Side-chain changes in a minibinder against a short-chain alcohol dehydrogenase

The starting design is a 65-residue minibinder that lays its fourth strand alongside a target strand and rests its second helix on a target helix. The target is an NAD(P)-dependent dehydrogenase of the short-subunit alcohol dehydrogenase family, from Hyphomicrobiales. All structures here are predicted, and every verdict on binding is computed from them rather than measured.

Target sequence: MIGTALRGAFMMSRAVAPMMIPARRGLIVNISFWAAQLYEGNAIYGIAKAAADKMAADFAHELRSHNVAAIALYPGLVRTEAVLENAEYFDMSNSESPQFIGHVIAGLWRDPALMLKSGHALIAAALAREYCITDIDGYRPVPLSAADFVRD

Starting design: GPKYSLSSDKVTVELEGEELMISASNGTVDIFPFASDEEFEKFLENPEENLKKIMEMVLKALEEQ

A model of the two together, with the target as the first chain:
């Protein structure tokens, strides 16, 4: 399961790279999370997120000479249909819309310093503050940090 | 911006604005593949056909593992 998923994401990225390499402009975004760097959820989830970070770093290395960026993005709690259906089990006070994530990625695409960000794991809410992007209700999500996950 | 989507049993390809999202059972990759507004506008002249070409390219790549 993990091996198949990792190979699938890698092969999808390799399949689309030819669209970007000749034009010398492009961006690949892997959706990751803080679980890549510290224990959160379960081990399989954390390993999958660590792989997303590693793929972004390695794709960035391979694509830099072609002026194509690759990054890993850390959203906060995203108000998906599943999350909304189970909202009572989540602290929704610092949540993010799916539209917010899309706006942040679009901001990253327009960033003239994009290639300097390539290869890194980037926090969506922190990028939003850098780009002056708010959520659909005007809220400014607070970026999570490692300290937000420090516990037994 | 405009939103277009094409799905198979293994892969979904979605276009919203200039962002192209490619999803499989347990993974997603998001790309911005259009180098210019002209290239993007040309893609939008036949969005369903062009998404189908991307879907076929991705499915072929996944089969070659």
């Amino acid at each position: 399961m993990i091996g198949t998923a990792l190979r699938g994401a890698f092969m999808m990225s390799r399949a689309v790279a030819p669209m970007m390499i000749p034009a010398r402009r492009g961006l690949i975004v892997n959706i990751s999370f803080w679980a890549a760097q510290l224990y959160e959820g379960n081990a399989i989830y954390g390993i999958a997120k660590a792989a997303a970070d590693k793929m972004a770093a390695d794709f960035a290395h391979e694509l830099r000479s072609h002026n194509v960026a690759a990054i890993a993005l850390y959203p906060g709690l995203v108000r998906t249909e599943a999350v909304l259906e189970n909202a009572e089990y989540f602290d929704m006070s610092n949540s993010e819309s799916p539209q917010f994530i899309g706006h942040v990625i679009a901001g990253l695409w327009r960033d003239p310093a994009l290639m300097l960000k390539s290869g890194h794991a980037l926090i969506a809410a922190a990028l939003a503050r850098e780009y002056c992007i708010t959520d659909i209700d005007g809220y400014r999500p607070v970026p999570l940090s490692a300290a937000d996950f420090v516990r037994d | 911006g405009p939103k277009y989507s094409l799905s198979s049993d293994k892969v979904t390809v979605e276009l919203e604005g200039e962002e192209l999202m490619i999803s499989a059972s347990n993974g997603t990759v998001d790309i911005f593949p259009f180098a210019s507004d002209e290239e993007f506008e040309k893609f939008l002249e036949n969005p369903e056909e062009n998404l189908k070409k991307i879907m076929e390219m991705v499915l072929k790549a996944l089969e070659e593992q």

Binder D30 and F32 form backbone hydrogen bonds with target V29 and L27. Between them, binder I31 contacts target V16, M20 and I28, while binder F32 lies against target L27, I105 and W109. The binder's third strand and second helix cover target M12, A15, V16 and M19. All mutations are in the binder, and each mutant is built from and compared with the working design, the best so far.

The first mutant, I31→K with L62→K, gives a predicted loss. No reliable pose emerges. I31 had occupied the hydrophobic patch of target V16, M20 and I28, and helix residue L62 had touched target M12. Bringing charge to these surfaces may be costly, but the two effects cannot be separated.

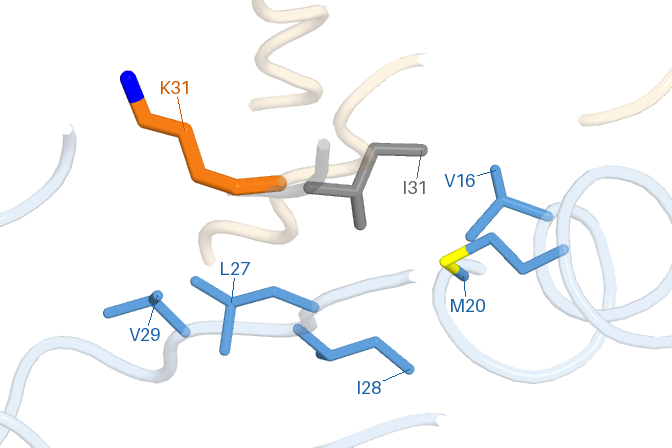
I31→K laid onto the earlier pose near target V16, M20 and I28, with the old side chain gray, the new one orange and target residues blue. The close-ups each come from a single predicted structure, whose polar contacts are dashed; the text goes by what most predictions agree on, which may be fewer bonds.

Combining A24→K, N26→W and I54→V also brings a predicted loss. In the working design, A24 meets target M12, N26 grazes target A5 from a loop, and I54 covers target M19. The mutant cannot be placed with confidence, so crowding by the two larger side chains is only a possibility.

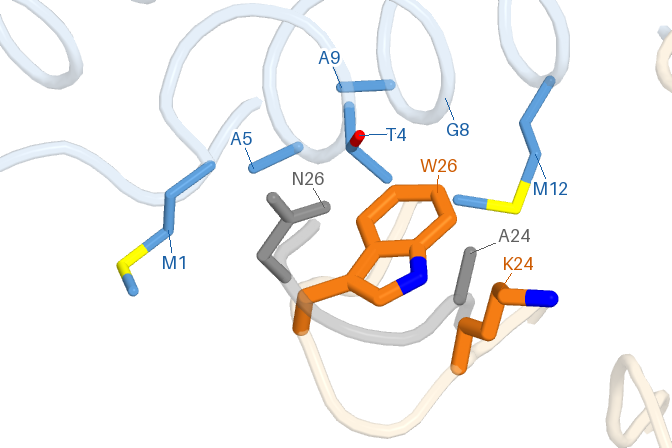
N26→W and A24→K near target A5, G8, A9 and M12.

I22→L, N26→W and V58→I together lead to a predicted loss. The two conservative mutations reshape side chains that touch target M12, with I22 also reaching target V16, and the pose is again uncertain. Tryptophan at 26 is shared with the previous mutant, which makes it a suspect without isolating it.

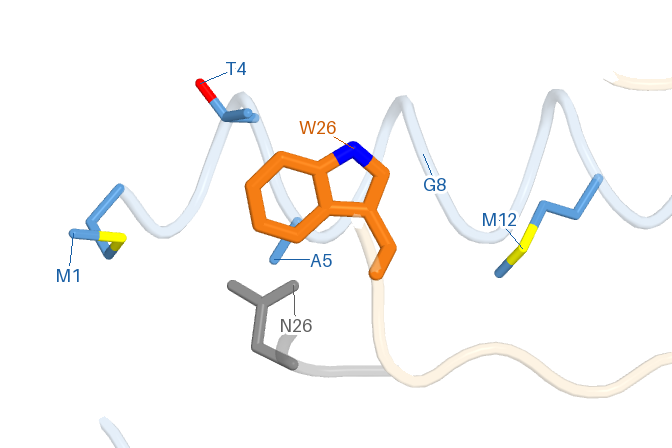
N26→W laid onto the earlier pose near target T4, A5 and G8.

For I31→K with E64→Q, the result is a predicted loss. No dependable pose is found. Since E64 has no lasting target contact, the likelier cause is lysine entering the hydrophobic patch that I31 fills.

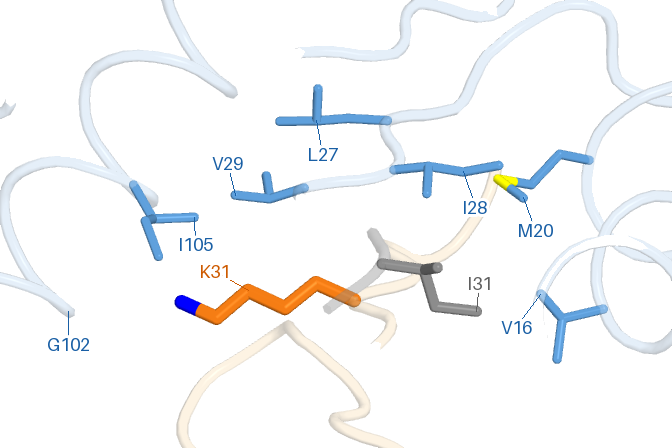
I31→K laid onto the earlier pose near target V16, M20 and I28.

D30→E with F34→Y produces a large predicted gain, and this mutant becomes the working design. The pose shifts. Where D30 made only a backbone bond, E30 lies against target M12, S13, V16, M20 and I28 and hydrogen-bonds to S13, while binder I31 leaves target V16 and M20. Binder E19 takes over the hydrogen bond to target W109 from binder E18 and adds a salt bridge to target R25. Y34, like the phenylalanine before it, only skims the target. The new seating of the strand probably explains the gain, though neither mutation is tested alone.

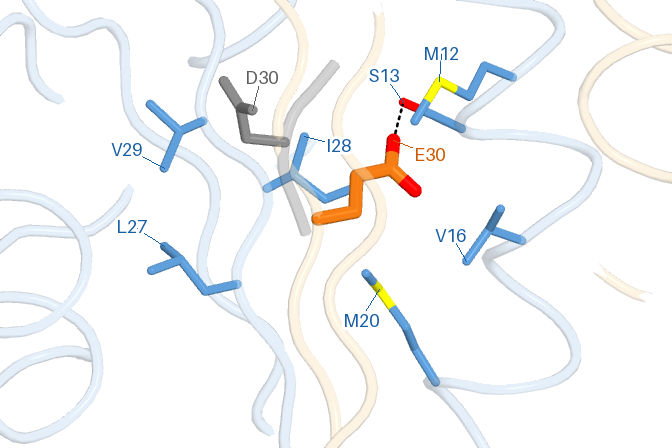
D30→E with target M12, S13, V16, M20 and I28.

A large predicted loss follows from L20→F, A61→R and E64→R. A61 had rested on target M11, E64 had brushed target R7 and M11, and L20 had brushed target M19. Two arginines near this positively charged part of the target helix could bring repulsion and crowding, but there is no trustworthy pose to confirm it.

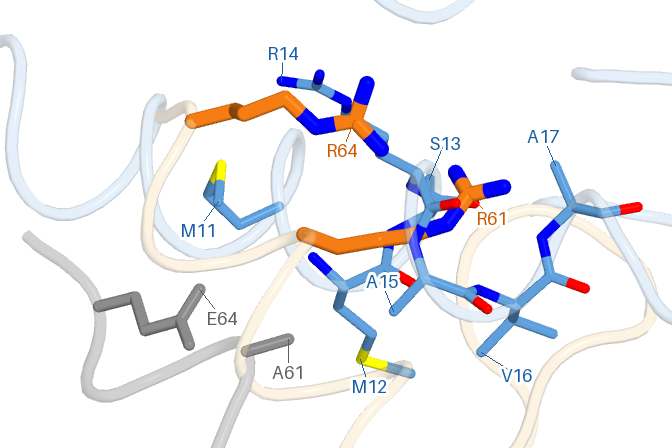
A61→R and E64→R laid onto the earlier pose near target M11, R14 and A15.

The mutant carrying E30→F, L62→K and E64→Q shows a predicted gain and is carried forward as the working design. F30 touches the same five target residues as E30, without the hydrogen bond to S13, and an aromatic ring plausibly suits this mostly nonpolar pocket better than a carboxylate. K62 reaches target M12 where leucine met target G8, and Q64 settles on target M11. Binder I31 gains a contact with target L27, while binder I22, N26 and A61 each lose one. The credit belongs to the three mutations jointly.

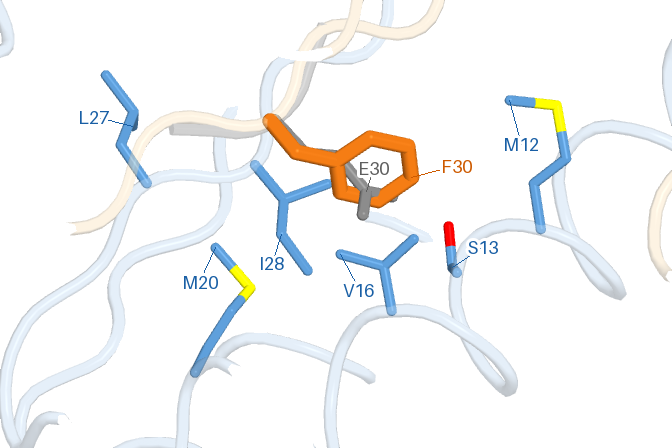
E30→F with target M12, S13, V16, M20 and I28.

I31→K with L44→M leaves predicted binding essentially unchanged, so the working design stays. K31 keeps the backbone bond to target L27 and the contact with target W109, giving up only the packing on L27. Residue 44 stays off the interface. Lysine is probably tolerated now because position 31 has moved out of the hydrophobic patch it filled in the starting pose.

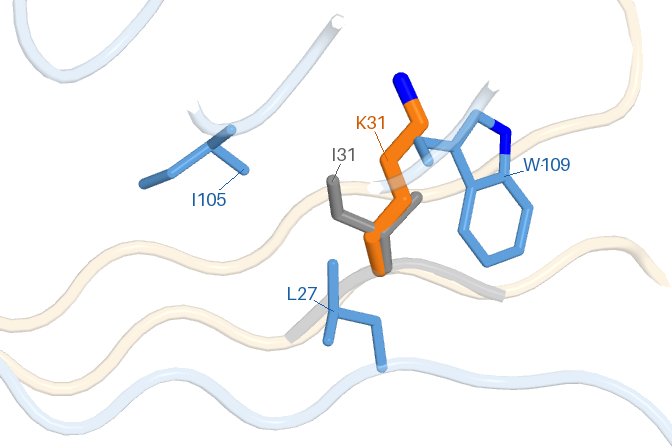
I31→K beside target L27, I105 and W109.

With T28→M and I31→K, the prediction again holds about level. M28 contacts target A9 and N30, which threonine only grazed, and binder A61 regains target M11. K31 behaves as before. The added contacts bring no evident net benefit, and the mutant is not kept.

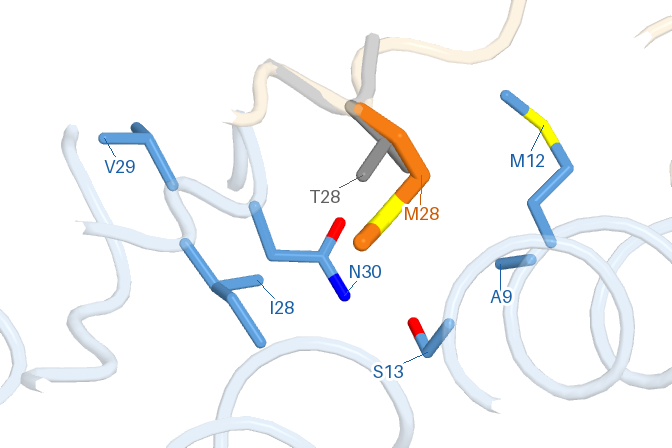
T28→M near target A9, S13 and N30.

Pairing I31→K with F32→M causes a large predicted loss. In the current pose, binder F32 covers target V16, M19 and M20. Methionine reaches all three, yet the salt bridge from binder E19 to target R25 disappears, as do the contacts of binder A35 with target P22 and binder K62 with target M12. Since K31 is tolerated in the two preceding mutants, F32→M is the probable cause. A flexible chain may brace this site less well than a rigid ring.

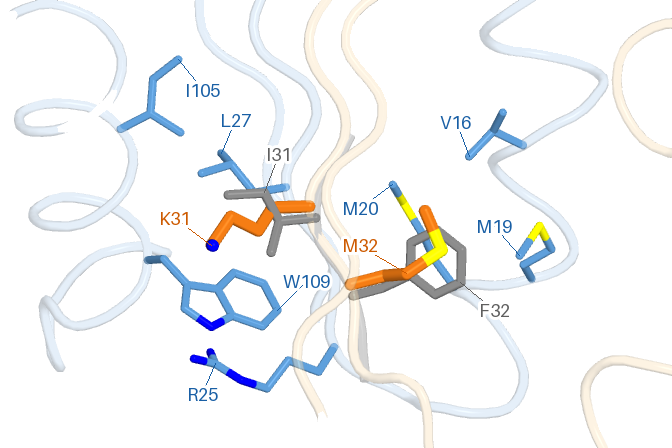
F32→M and I31→K with target V16, M19, M20, L27 and W109.

F32→M with E39→A likewise ends in a large predicted loss. This time no convincing pose forms. E39, in the first helix, has no regular target contact, which points again to removal of the ring from target V16, M19 and M20.

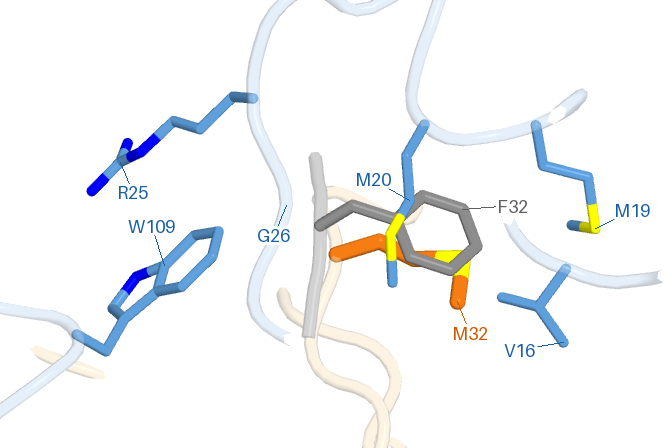
F32→M near target V16, M19 and M20.

T12→S and A35→P yield a large predicted loss. Binder residue 12 is off the interface in both forms, but P35 gives up alanine's contact with target P22 and only skims target M19. New contacts form elsewhere, including binder F40 on target M19, while binder I54, V58 and K62 lose their hold on target M19 and M12. Proline may redirect the loop and so displace the second helix.

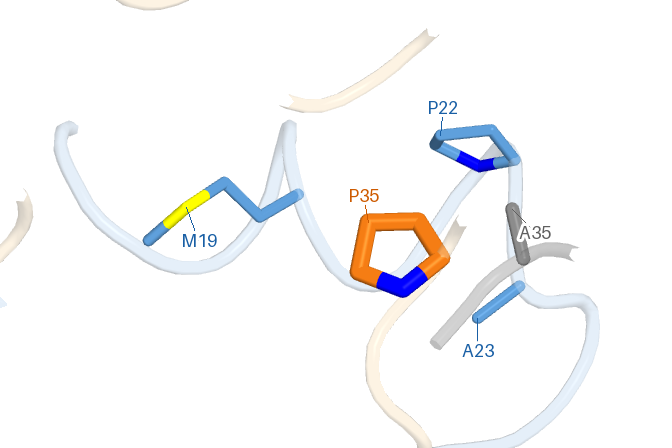
A35→P near target M19, P22 and A23.

The combination of T28→M, F32→M and L51→A suffers a large predicted loss. Its placement is unresolved. M28 was tolerated earlier and L51 has no stable target contact, so the missing ring at 32 is the leading explanation, although shortening L51 could also loosen the binder's fold.

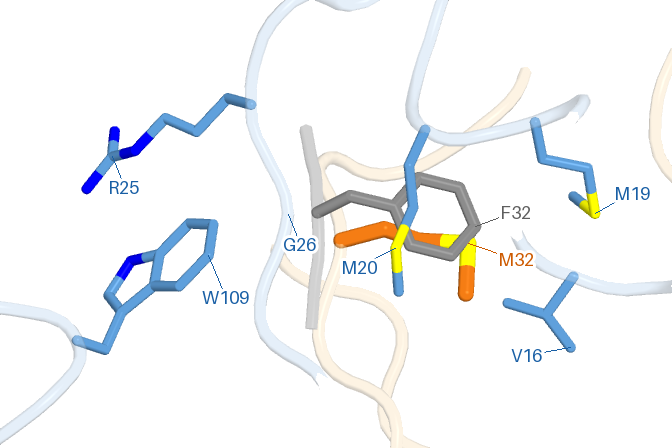
F32→M beside target V16, M19 and M20.

From L20→E and F32→Y comes a large predicted loss. Tyrosine keeps the ring but adds a hydroxyl at the nonpolar site around target V16, M19 and M20, and glutamate puts a charge where leucine brushed target M19. Either could be unfavorable, and the modelled pose is too uncertain to tell.

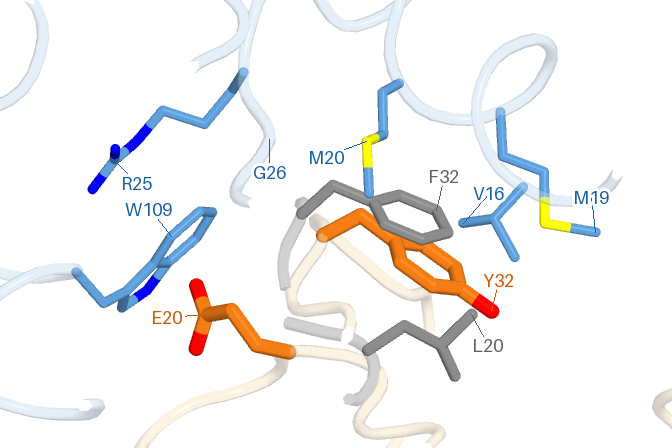
F32→Y and L20→E near target V16, M19 and M20.

G27→R, M57→R and Q64→K incur a large predicted loss. Binder G27 had made a backbone bond with target I31, M57 had lightly touched target A15, V16 and M19, and Q64 had rested on target M11. Three long, positively charged side chains may disrupt both the strand pairing and the helix contact, but no reliable pose shows which matters.

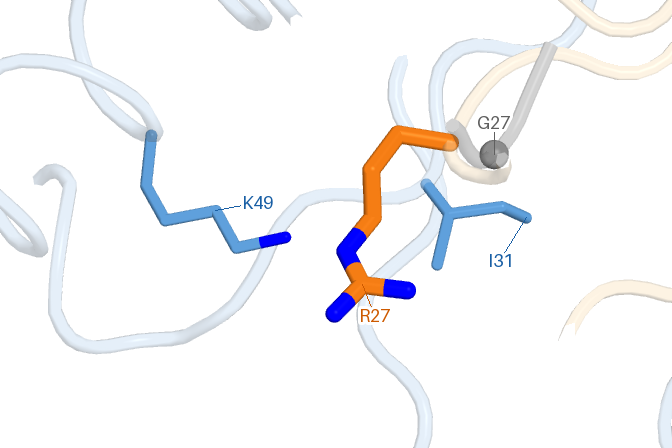
G27→R near target I31 and K49.

I31→K, L44→M and E63→A make no appreciable difference to predicted binding. K31 again retains its backbone bond to target L27 and its contact with target W109, and residues 44 and 63 remain clear of the target. A new hydrogen bond between binder Q64 and target R7, involving the backbone, does not tip the balance, and the working design stands.

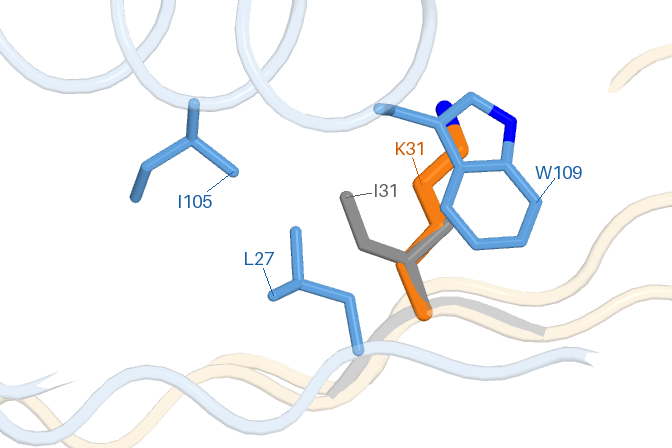
I31→K with target L27, I105 and W109.

V29→M with A35→I results in a large predicted loss. The local contacts do not explain it: M29 preserves the backbone bond to target V29 and the contact with target I105, and I35 touches target A23 as well as P22. Farther away, binder F43 and L51 gain contacts, but binder E19 loses its salt bridge, and binder A24 and I54 leave target M12 and M19. The bulkier side chains may nudge the binder out of position.

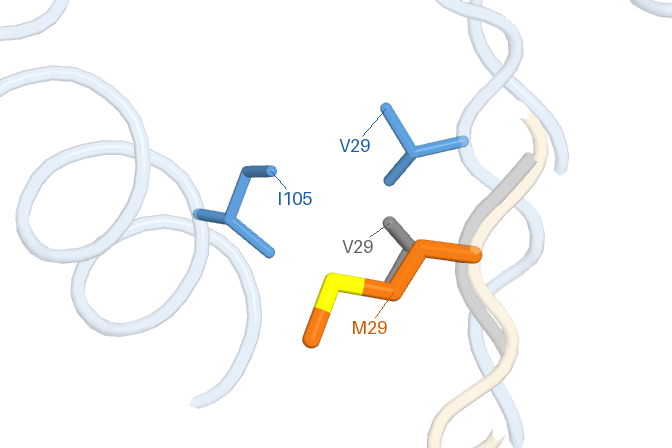
V29→M beside target V29 and I105.

The best design is therefore the mutant that introduced F30, which differs from the start by D30→F, F34→Y, L62→K and E64→Q. It has a confidently modelled interface and a large predicted gain over the starting design.

Final design: GPKYSLSSDKVTVELEGEELMISASNGTVFIFPYASDEEFEKFLENPEENLKKIMEMVLKAKEQQ

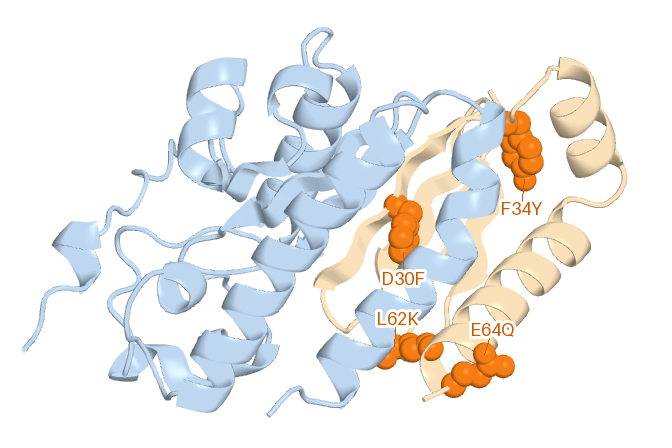
The final complex, with the target pale blue, the binder pale orange and the side chains that differ from the start as orange spheres.

The predictions favor a binder strand whose residues 27, 29 and 31 pair through the backbone with target I31, V29 and L27, and which presents two hydrophobic rings to the target helix. Phenylalanine at 30 fills the pocket of target M12, S13, V16, M20 and I28, and phenylalanine at 32 covers target V16, M19 and M20. Around this core, the favored arrangement has glutamate at binder 19 facing target R25 and W109, alanine at binder 35 against target P22, and nonpolar binder residues 22, 24, 54 and 58 over target M12, V16 and M19. Binder K62 and Q64 extend the contact to target M12 and M11.

In this pose, binder position 31 accepts isoleucine or lysine, and position 28 appears to accept methionine. The predictions argue most consistently against replacing F32. Less firmly, because those mutations never appear alone, they disfavor tryptophan at 26, a long side chain at 27, proline or isoleucine at 35, and arginines facing the target helix.